Engineer: One arginine stands out in this site: it sits on a helix of the target, and two aspartates of the binder reach for it at once. The target is a bacterial DUF4258 domain-containing protein and the binder is a nanobody. Both are numbered straight along the chain shown, not by an antibody scheme.
Target sequence: MPLNIEIIGSLAAGDQIALKRHSIVRMRQRRISADEVKEALLSCRLIEDYPTDRPLPSGLVLGYTANDRVIHVVVAIDEDEPMLWVITVYEPTIDEWEEGFDRRRTV
Starting binder: QVQLQESGGGLVQAGGSLRLSCAASGNIFSINPMGWYRQAPGKEREFVASINRGGDTNYADSVKGRFTISRDNAKNTVYLQMNSLKPEDTAVYYCAVSNDEALTPYIPGDYWGQGTQVTVSS

Modelled complex:
Amino acid sequence: MPLNIEIIGSLAAGDQIALKRHSIVRMRQRRISADEVKEALLSCRLIEDYPTDRPLPSGLVLGYTANDRVIHVVVAIDEDEPMLWVITVYEPTIDEWEEGFDRRRTV
Amino acid sequence: QVQLQESGGGLVQAGGSLRLSCAASGNIFSINPMGWYRQAPGKEREFVASINRGGDTNYADSVKGRFTISRDNAKNTVYLQMNSLKPEDTAVYYCAVSNDEALTPYIPGDYWGQGTQVTVSS
Repeated sequence: MPLNIEIIGSLAAGDQIALKRHSIVRMRQRRISADEVKEALLSCRLIEDYPTDRPLPSGLVLGYTANDRVIHVVVAIDEDEPMLWVITVYEPTIDEWEEGFDRRRTV
Repeated sequence: QVQLQESGGGLVQAGGSLRLSCAASGNIFSINPMGWYRQAPGKEREFVASINRGGDTNYADSVKGRFTISRDNAKNTVYLQMNSLKPEDTAVYYCAVSNDEALTPYIPGDYWGQGTQVTVSS
């Protein structure tokens, strides 16, 4: 089953977002705040689905911050806690992504 | 804690083939970017190949067309099929895994294996 974006939005609204130490370090390096991650997750769109990922299914979502910044978040849903696990977050580049940032460039 | 165990190295004649494997274990997601780097004596470690979460693969120009990277998510294992081997491919091959969006020539992995020796004789 595809990663459920309605569950992502609901958990983000309830502040059920886990940022691992690695993710926090990368966010500081990339100047992406925890508030911006939440903003993006509240109205995100699933652009890649990773249903066979372990220990939990995960996906790549595209979201916008309040200031229209585009960010990508790799997120897993732990339905039992419940919790969103933020695996990584970054601002996509036109070098790797087509305009709109929802489709990888082919060579 | 994350551990990477390479296997499949050895001695092979030029023109031959080898298949490297790298099993990942520990606290890491199975589809994280994984890849291979190599280091010949007296040289800097260089990127060989990577496979990212979306399944995209990247290859160094020196191996493109000869090497194939693949992944088995159920086994948390990445493979490097090395065909048409040349003496210049002789190196210690290292498996790497990243928590980031990709492995690149400029962004090294977060976790590394101990390496496996590949020796190609003429």

Analyst: That arginine is target Arg26, held through salt bridges by binder Asp100 and Asp110, both in CDR3. Asp100 also bridges to target Arg30. Elsewhere, binder Phe29 in CDR1 lies on a largely hydrophobic patch. Everything we say about binding comes from computed structure models, not from measurements, so whether any of these designs really binds is unknown.

Engineer: Describe the binding consequence of the p.Ile28Trp/p.Phe29Leu/p.Asp100Asn/p.Asp110Glu variant.

Analyst: Decline, and a large one, by prediction. In the starting design, Phe29 covers target Pro55, Leu56, Ala76, Trp85 and Ile87, while Ile28 beside it only grazes target Arg54. The variant has no reliably placed interface, so there are no new contacts to read. Asparagine at 100 is neutral and cannot keep the salt bridges to Arg26 and Arg30, which may contribute, but four mutations came together and none can be singled out. The starting design remains the current lead.

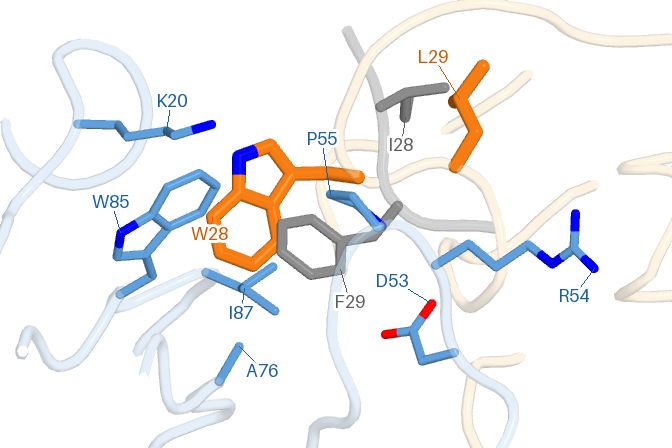
Close-up of p.Phe29Leu and p.Ile28Trp laid onto the earlier design's pose, with the old side chains gray, the new ones orange and target residues including Arg54, Pro55, Trp85 and Ile87 blue. The close-ups each come from a single predicted structure, whose polar contacts are dashed; the discussion ignores those that don't recur across predictions.

Engineer: Is the p.Asp100Lys variant going to bind the target worse?

Analyst: Yes, much worse, according to the models. This mutation stands alone, so the result belongs to position 100. The aspartate pairs with target Arg26 and Arg30; lysine puts a positive charge in front of two others, and repulsion is the likely reason that no dependable pose comes back. The lead keeps its aspartate.

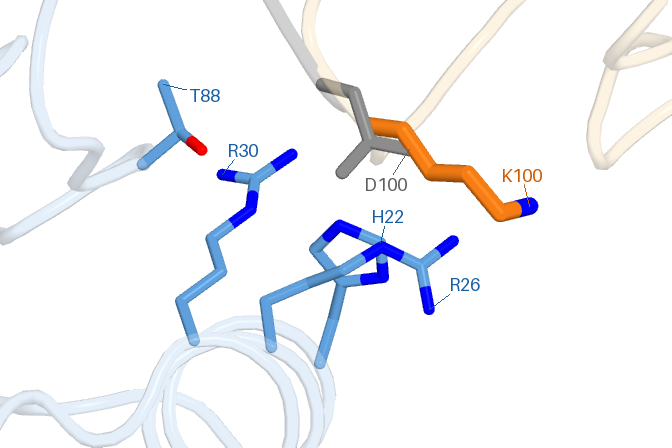
Close-up of p.Asp100Lys laid onto the earlier design's pose, with target residues His22, Arg26, Arg30 and Thr88.

Engineer: Does p.Arg53Tyr/p.Asp110Ser make this binder a better binder?

Analyst: No, a far worse one, as predicted. Binder Arg53, in CDR2, rests against target Tyr50 and Val74, and Asp110 bridges to target Arg26. The model can't settle the variant on the target. Serine has no charge to offer Arg26, which is a plausible part of the problem, but the tyrosine at 53 arrived with it and the two effects can't be separated. The current lead is unchanged.

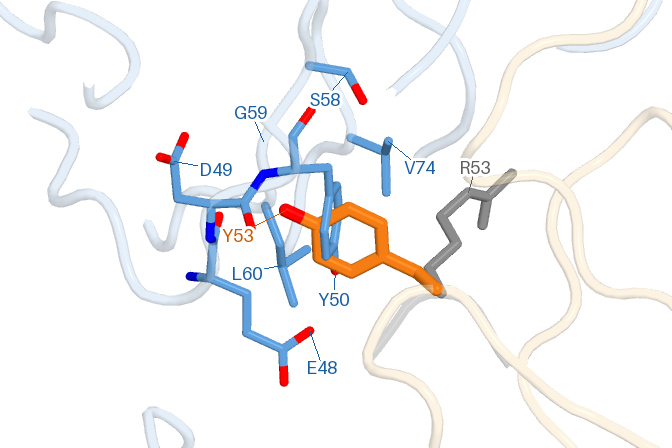
Close-up of p.Arg53Tyr laid onto the earlier design's pose, with target residues including Glu48, Tyr50, Ser58 and Val74.

Engineer: For my report I need a short answer: what is the expected effect of p.Ser30Asn/p.Arg53Phe on binding?

Analyst: Expected to diminish binding, and severely. Binder Ser30, in CDR1, hydrogen-bonds to target Asp53 and Arg54 through both its backbone and its side chain. Arg53 has the same role as before, against Tyr50 and Val74. Phenylalanine could still cover those two residues but gives up arginine's charge, which may matter here. The pair was tested together, though, and the variant yields no trustworthy contacts. The lead stays put.

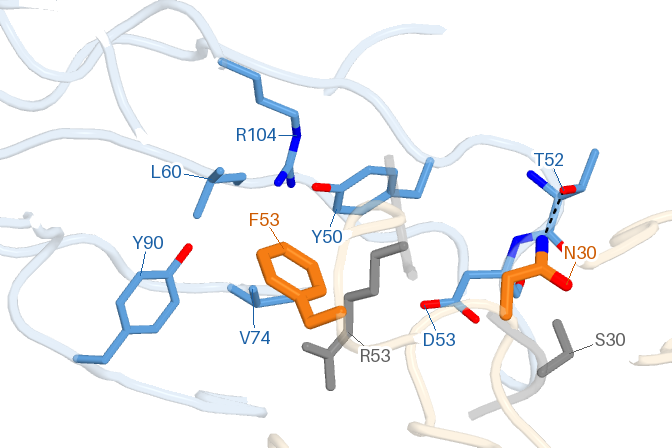
Close-up of p.Ser30Asn and p.Arg53Phe, with target residues including Tyr50, Asp53, Val74 and Arg104.

Engineer: Might the p.Ile31Thr/p.Asn99Phe variant be expected to bind the target more poorly?

Analyst: No; it should bind better, on the predictions. In CDR1, Thr31 keeps the old contact with target Tyr50 and Asp53 and adds a side-chain hydrogen bond to Asp53. In CDR3, Phe99 still lies against target His22, as Asn99 did, and its backbone now hydrogen-bonds to Thr88. Binder Glu101 trades its salt bridge with target Arg30 for hydrogen bonds to Thr93. The larger aromatic surface at 99 may help, but the gain belongs to the pair. Both mutations enter the current lead.

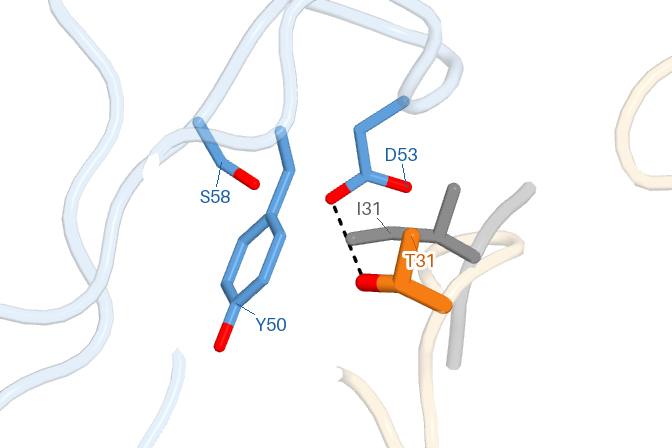
Close-up of p.Ile31Thr, with target residues Tyr50, Asp53 and Ser58.

Engineer: Describe the binding consequence of the p.Phe29Ser/p.Thr31Ile/p.Gly54Asp/p.Ala102Pro variant.

Analyst: Decline, again a steep one in the modelling. Phe29 still fills the patch around target Pro55, Leu56, Trp85 and Ile87; serine is small and polar, a poor substitute there. That is only a candidate reason. Gly54 in CDR2 sits near target Glu48, Tyr50 and Arg104, and Ala102 in CDR3 touches target Glu96, so either of those mutations could also do harm. With no settled pose, the contacts can't decide, and the lead is retained.

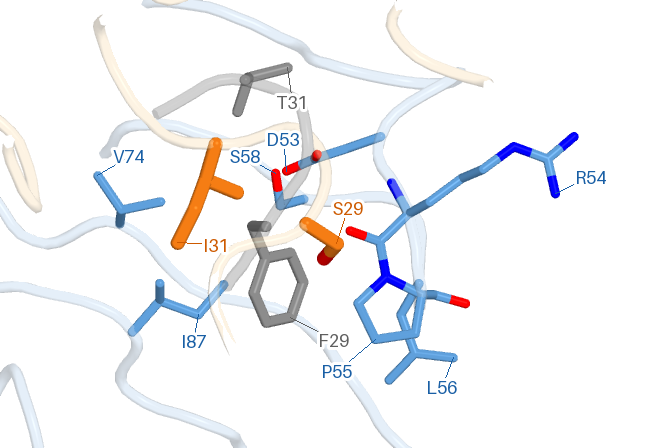
Close-up of p.Phe29Ser and p.Thr31Ile laid onto the earlier design's pose, with target residues including Asp53, Pro55, Leu56 and Ile87.

Engineer: Is the p.Thr104Ala variant going to bind the target worse?

Analyst: Yes, worse, though the predicted loss is not among the large ones. Thr104, in CDR3, merely brushes target Glu96, and alanine makes no lasting contact at all. So slight a contact doesn't really explain the drop. The threonine stays in the lead.

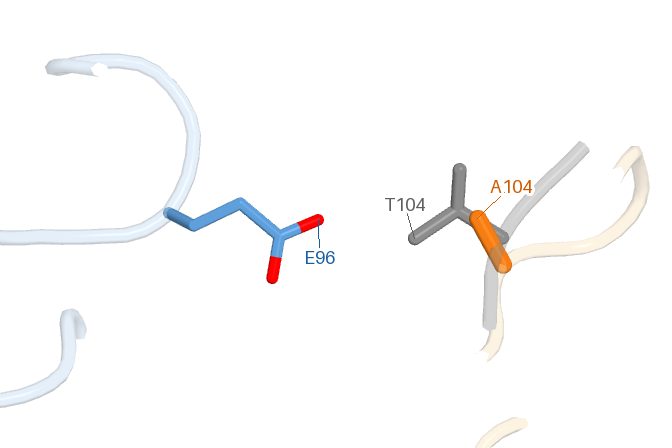
Close-up of p.Thr104Ala, with target residue Glu96.

Engineer: Does p.Ser30Ile/p.Arg53Asn make this binder a better binder?

Analyst: No, a much worse one, the models suggest. Ser30 uses its side chain to hydrogen-bond with target Asp53 and the backbone of Arg54, and isoleucine's side chain can do neither. Asparagine at 53 is also shorter than arginine and uncharged, where Arg53 had lain along Tyr50 and Val74. Either change could contribute, and the lack of a believable pose leaves them entangled. The current lead holds.

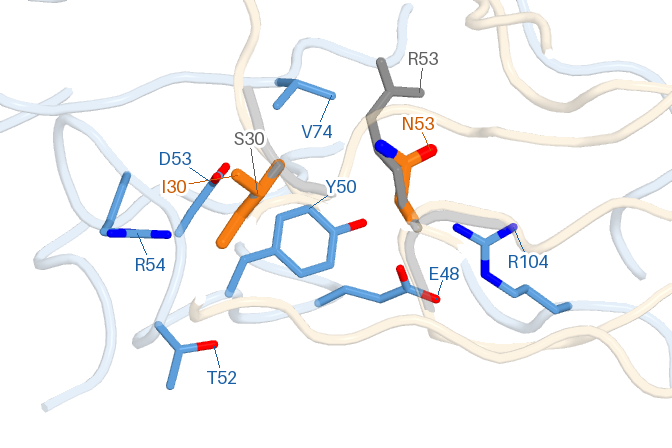
Close-up of p.Arg53Asn and p.Ser30Ile, with target residues including Tyr50, Asp53, Arg54 and Val74.

Engineer: For the report, briefly: what is the expected effect of p.Ile28Asn/p.Phe29Tyr/p.Ser30Tyr/p.Phe99Tyr on binding?

Analyst: Expected to have essentially no effect. Tyr29 keeps target Pro55, Trp85 and Ile87 but loses its contact with Asp53, Arg54, Leu56, Ser58 and Ala76. Tyr30 gives up the serine's side-chain hydrogen bonds and lies against Arg54 instead. Tyr99 stays on His22, keeps the backbone hydrogen bond to Thr88 and adds contact with Ile87. Asn28 changes little. Gains and losses seem to cancel, perhaps because 29 and 99 both remain aromatic. As there is no improvement, the lead is not replaced.

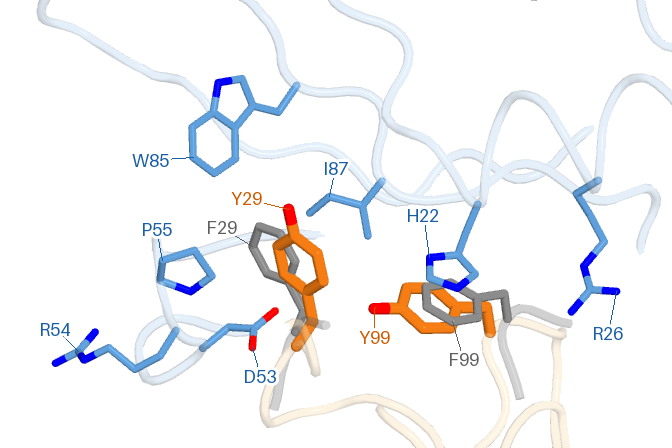
Close-up of p.Phe29Tyr and p.Phe99Tyr, with target residues including His22, Pro55, Trp85 and Ile87.

Engineer: Might the p.Phe29Ser/p.Thr104Asn variant be expected to bind the target more poorly?

Analyst: Yes, poorer binding is expected. Here the new contacts can be read. Ser29 just skims target Asp53 and Arg54, so the hydrophobic patch is left without its cover. Asn104 gains a hydrogen bond to target Glu96, yet the variant still falls behind. Losing the large aromatic ring is the likelier cause, though the mutations were not tried apart. Phe29 and Thr104 remain in the lead.

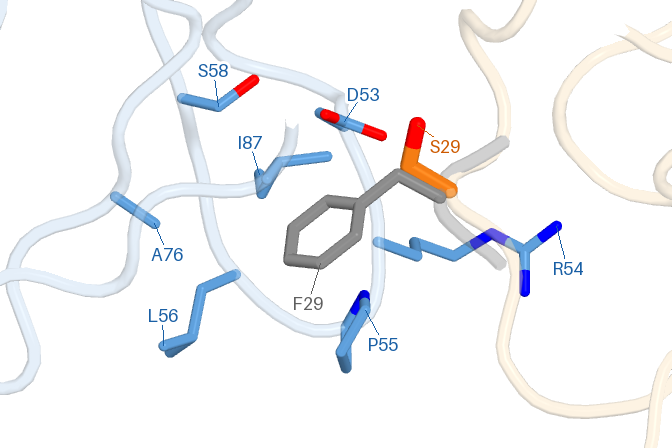
Close-up of p.Phe29Ser, with target residues including Asp53, Pro55, Leu56, Ala76 and Ile87.

Engineer: Describe the binding consequence of the p.Phe29Ser/p.Ser98Arg/p.Phe99Leu/p.Thr104Asn variant.

Analyst: Decline, and a large one by prediction. This is the previous variant plus two CDR3 mutations, and the predicted loss is greater, with no firm placement left. Ser98 has no steady contact with the target, but Phe99 lies on His22. Leucine there is not aromatic, and arginine at 98 adds a charge near target Arg26's side of the site; either might account for the extra loss. The lead is as it was.

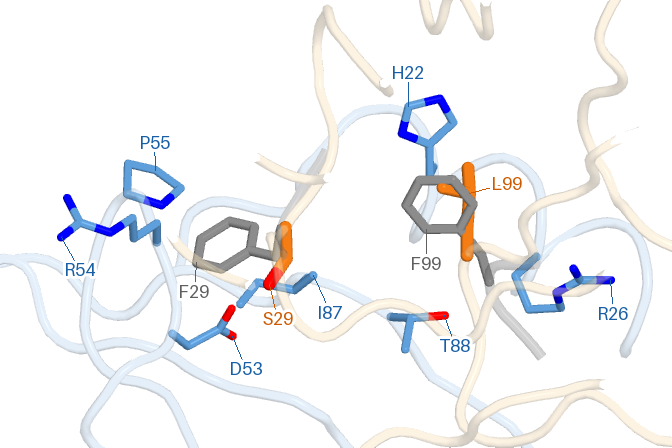
Close-up of p.Phe29Ser and p.Phe99Leu laid onto the earlier design's pose, with target residues including His22, Arg26, Pro55, Ile87 and Thr88.

Engineer: Is the p.Phe29Leu/p.Phe99Gly variant going to bind the target worse?

Analyst: Yes, far worse in the predictions. Both mutations remove an aromatic ring: one from the patch around target Pro55 and Ile87, the other from His22. Leucine is still hydrophobic but smaller, and glycine has no side chain to offer. That double loss of surface is a reasonable explanation for the missing pose, without showing which half matters more. Both phenylalanines stay in the lead.

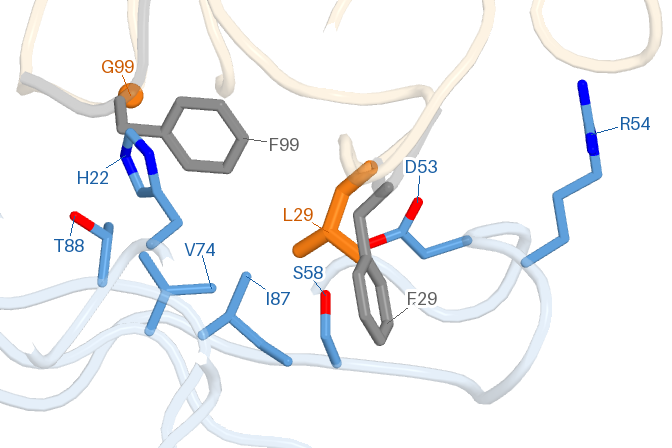
Close-up of p.Phe29Leu and p.Phe99Gly, with target residues including His22, Asp53, Ile87 and Thr88.

Engineer: Does p.Glu101Leu make this binder a better binder?

Analyst: No, a far worse one, as modelled, and this time a single mutation is responsible. Glu101, in CDR3, hydrogen-bonds through its side chain to target Thr93 and Trp97 and also lies against Tyr90 and Glu96. Leucine's side chain can't form hydrogen bonds, which probably explains why the interface can't be placed. The lead keeps the glutamate.

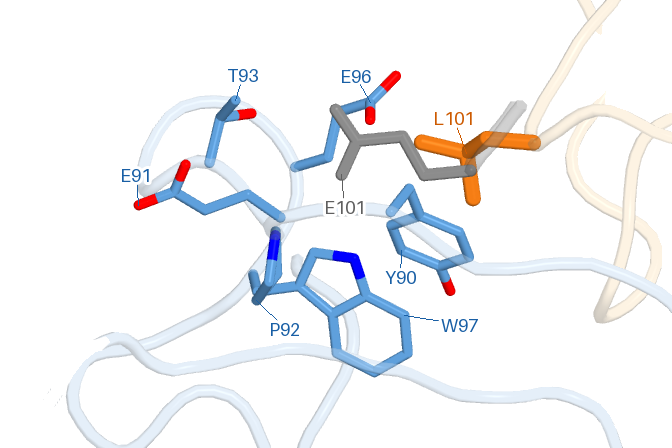
Close-up of p.Glu101Leu, with target residues including Tyr90, Thr93, Glu96 and Trp97.

Engineer: In brief, what is the expected effect of p.Asn58Glu/p.Asp100Tyr/p.Glu101Asp/p.Ala102Pro on binding?

Analyst: Expected to diminish binding greatly. Asn58, in CDR2, has only a marginal contact with target Val107, but the three CDR3 residues all have work to do: Asp100 at Arg26 and Arg30, Glu101 at Thr93 and Trp97, Ala102 at Glu96. Tyrosine at 100 removes the charge that pairs with the arginines, a likely contributor among four mutations that can't be untangled. No usable pose emerges, and the lead is kept.

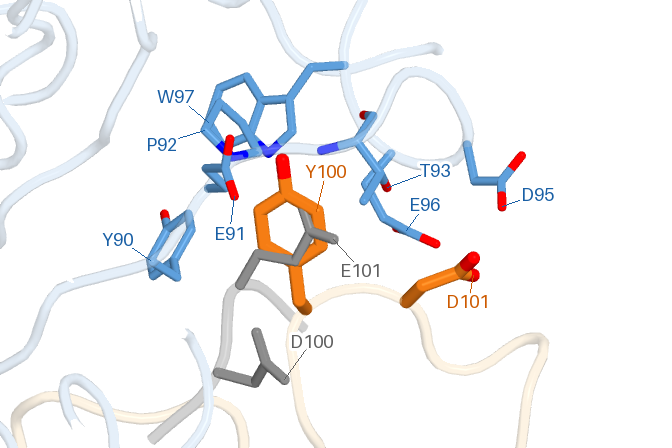
Close-up of p.Glu101Asp and p.Asp100Tyr laid onto the earlier design's pose, with target residues including Tyr90, Thr93, Glu96 and Trp97.

Engineer: Might the p.Glu101Tyr variant be expected to bind the target more poorly?

Analyst: Yes, much poorer binding is expected, again from one mutation. Tyrosine can hydrogen-bond, unlike leucine, but it is bulkier than glutamate and lacks its negative charge. The place beside target Thr93 and Trp97 seems to suit the acid specifically. The model finds no secure arrangement for the variant, so Glu101 stays.

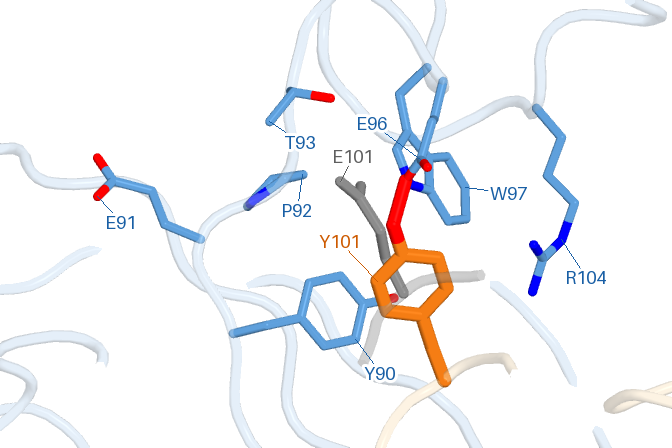
Close-up of p.Glu101Tyr, with target residues including Tyr90, Thr93, Trp97 and Arg104.

Engineer: Describe the binding consequence of the p.Phe29Trp variant.

Analyst: Improvement, by prediction. Trp29 stays on the same patch, against target Asp53, Arg54, Pro55, Leu56, Ala76 and Ile87, while contact with Ser58 and Trp85 drops away. The contact list therefore doesn't explain the gain; tryptophan's larger aromatic surface is a plausible reason. The mutation stands alone, so it earns the credit, and the current lead now carries Trp29.

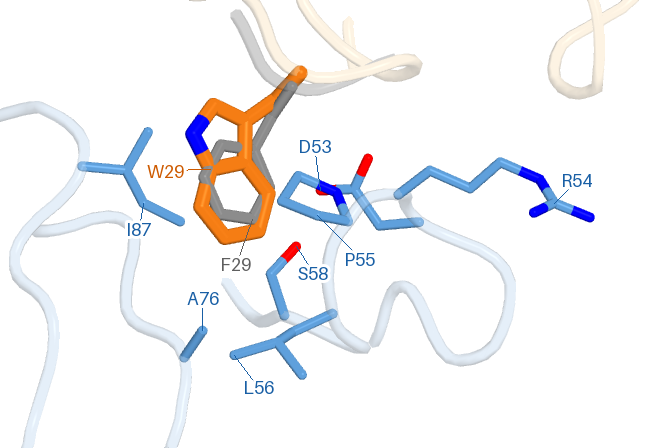
Close-up of p.Phe29Trp, with target residues including Asp53, Pro55, Leu56, Ala76 and Ile87.

Engineer: Is the p.Ile28Asp/p.Ser30Asn/p.Thr31Ile/p.Asn52Gln variant going to bind the target worse?

Analyst: No, better, the models indicate. Asp28 forms a salt bridge with target Lys20, where Ile28 only grazed Arg54 and Pro55. Trp29 now also touches Lys20 and hydrogen-bonds to the backbone of Leu56. There are costs: Asn30 keeps just a backbone hydrogen bond to Asp53, Ile31 loses threonine's side-chain one, and binder Asp56 loses its salt bridge with target Arg104. Gln52, in CDR2, is as marginal as Asn52 was. The new charge pairing at Lys20 is the most obvious gain, but the four mutations share the credit. All four join the current lead.

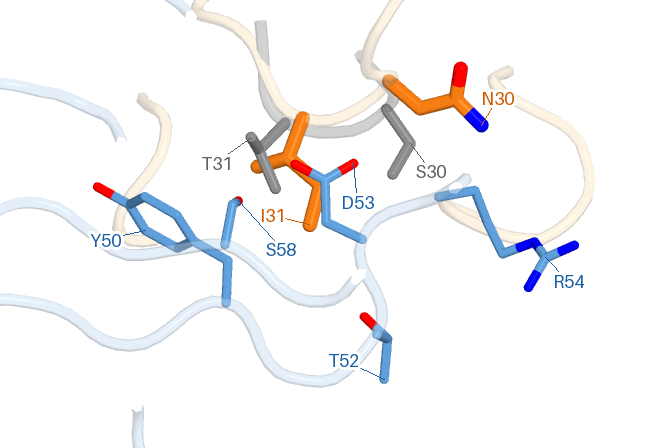
Close-up of p.Thr31Ile and p.Ser30Asn, with target residues including Tyr50, Asp53, Arg54 and Ser58.

Engineer: Does p.Asp28Phe/p.Glu101Asp make this binder a better binder?

Analyst: No, a far worse one, on the predictions. Phenylalanine can't maintain the salt bridge to target Lys20. Aspartate at 101 keeps the charge but is shorter than glutamate, so it may not reach Thr93 and Trp97 as well. Either could be at fault, and no convincing pose is left to tell them apart. The lead is not displaced.

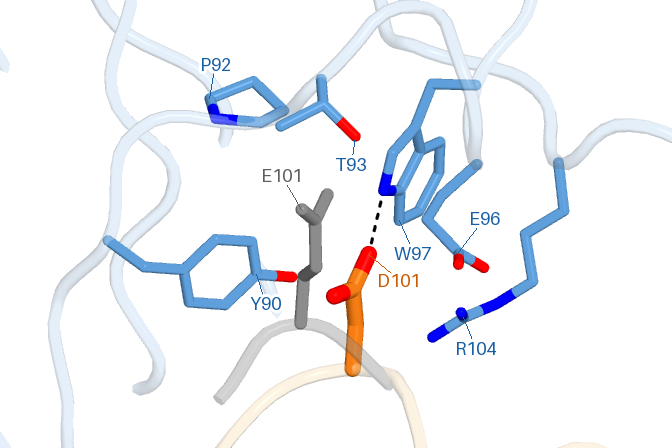
Close-up of p.Glu101Asp, with target residues including Tyr90, Thr93, Glu96, Trp97 and Arg104.

Engineer: Which design is best overall, and how does it differ from the start?

Analyst: The current lead, with Asp28, Trp29, Asn30, Gln52 and Phe99 in place of the original residues; position 31 is back to isoleucine. It is predicted to bind far better than the starting design, with a confidently modelled interface.
Best design: QVQLQESGGGLVQAGGSLRLSCAASGNDWNINPMGWYRQAPGKEREFVASIQRGGDTNYADSVKGRFTISRDNAKNTVYLQMNSLKPEDTAVYYCAVSFDEALTPYIPGDYWGQGTQVTVSS

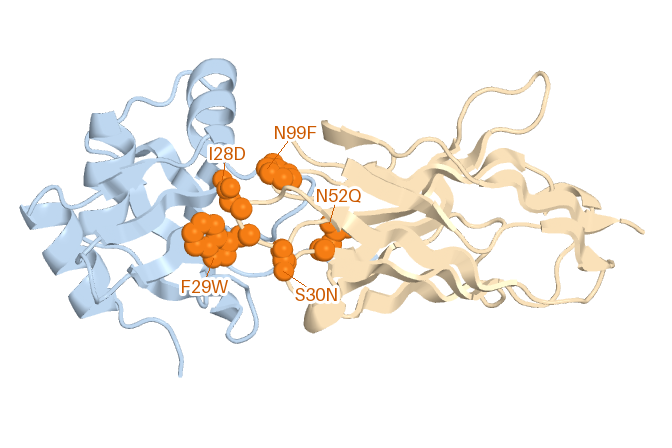
The whole final complex, with the target in pale blue, the binder in pale orange and the side chains that differ from the start as orange spheres.

Engineer: So what does this target want from a binder?

Analyst: The predictions favor acids facing its basic residues. Asp100 belongs opposite target Arg26 and Arg30: lysine fails there alone, and neutral residues fail in combinations. Asp110 probably matters for the same reason, though it was only changed alongside others. Asp28 suits Lys20, with its credit shared.

Glu101 is the most exacting position. Leucine and tyrosine each fail there alone, and even aspartate appears only in failing combinations.

Position 29 wants a large aromatic, ideally tryptophan, over the patch around Pro55, Leu56 and Ile87; serine and leucine appear only in losing variants. An aromatic also seems right at 99, beside His22. Binder Arg53 is best left alone against Tyr50 and Val74, since every variant that replaces it fails, always with a second mutation present.

Positions 30 and 31 are more forgiving: asparagine at 30 and either threonine or isoleucine at 31 occur in improved designs. Thr104 is worth keeping, although its contacts don't show why. What to avoid, then, is positive charge facing the arginines, loss of the acid at 101, and small or polar side chains over the hydrophobic patch.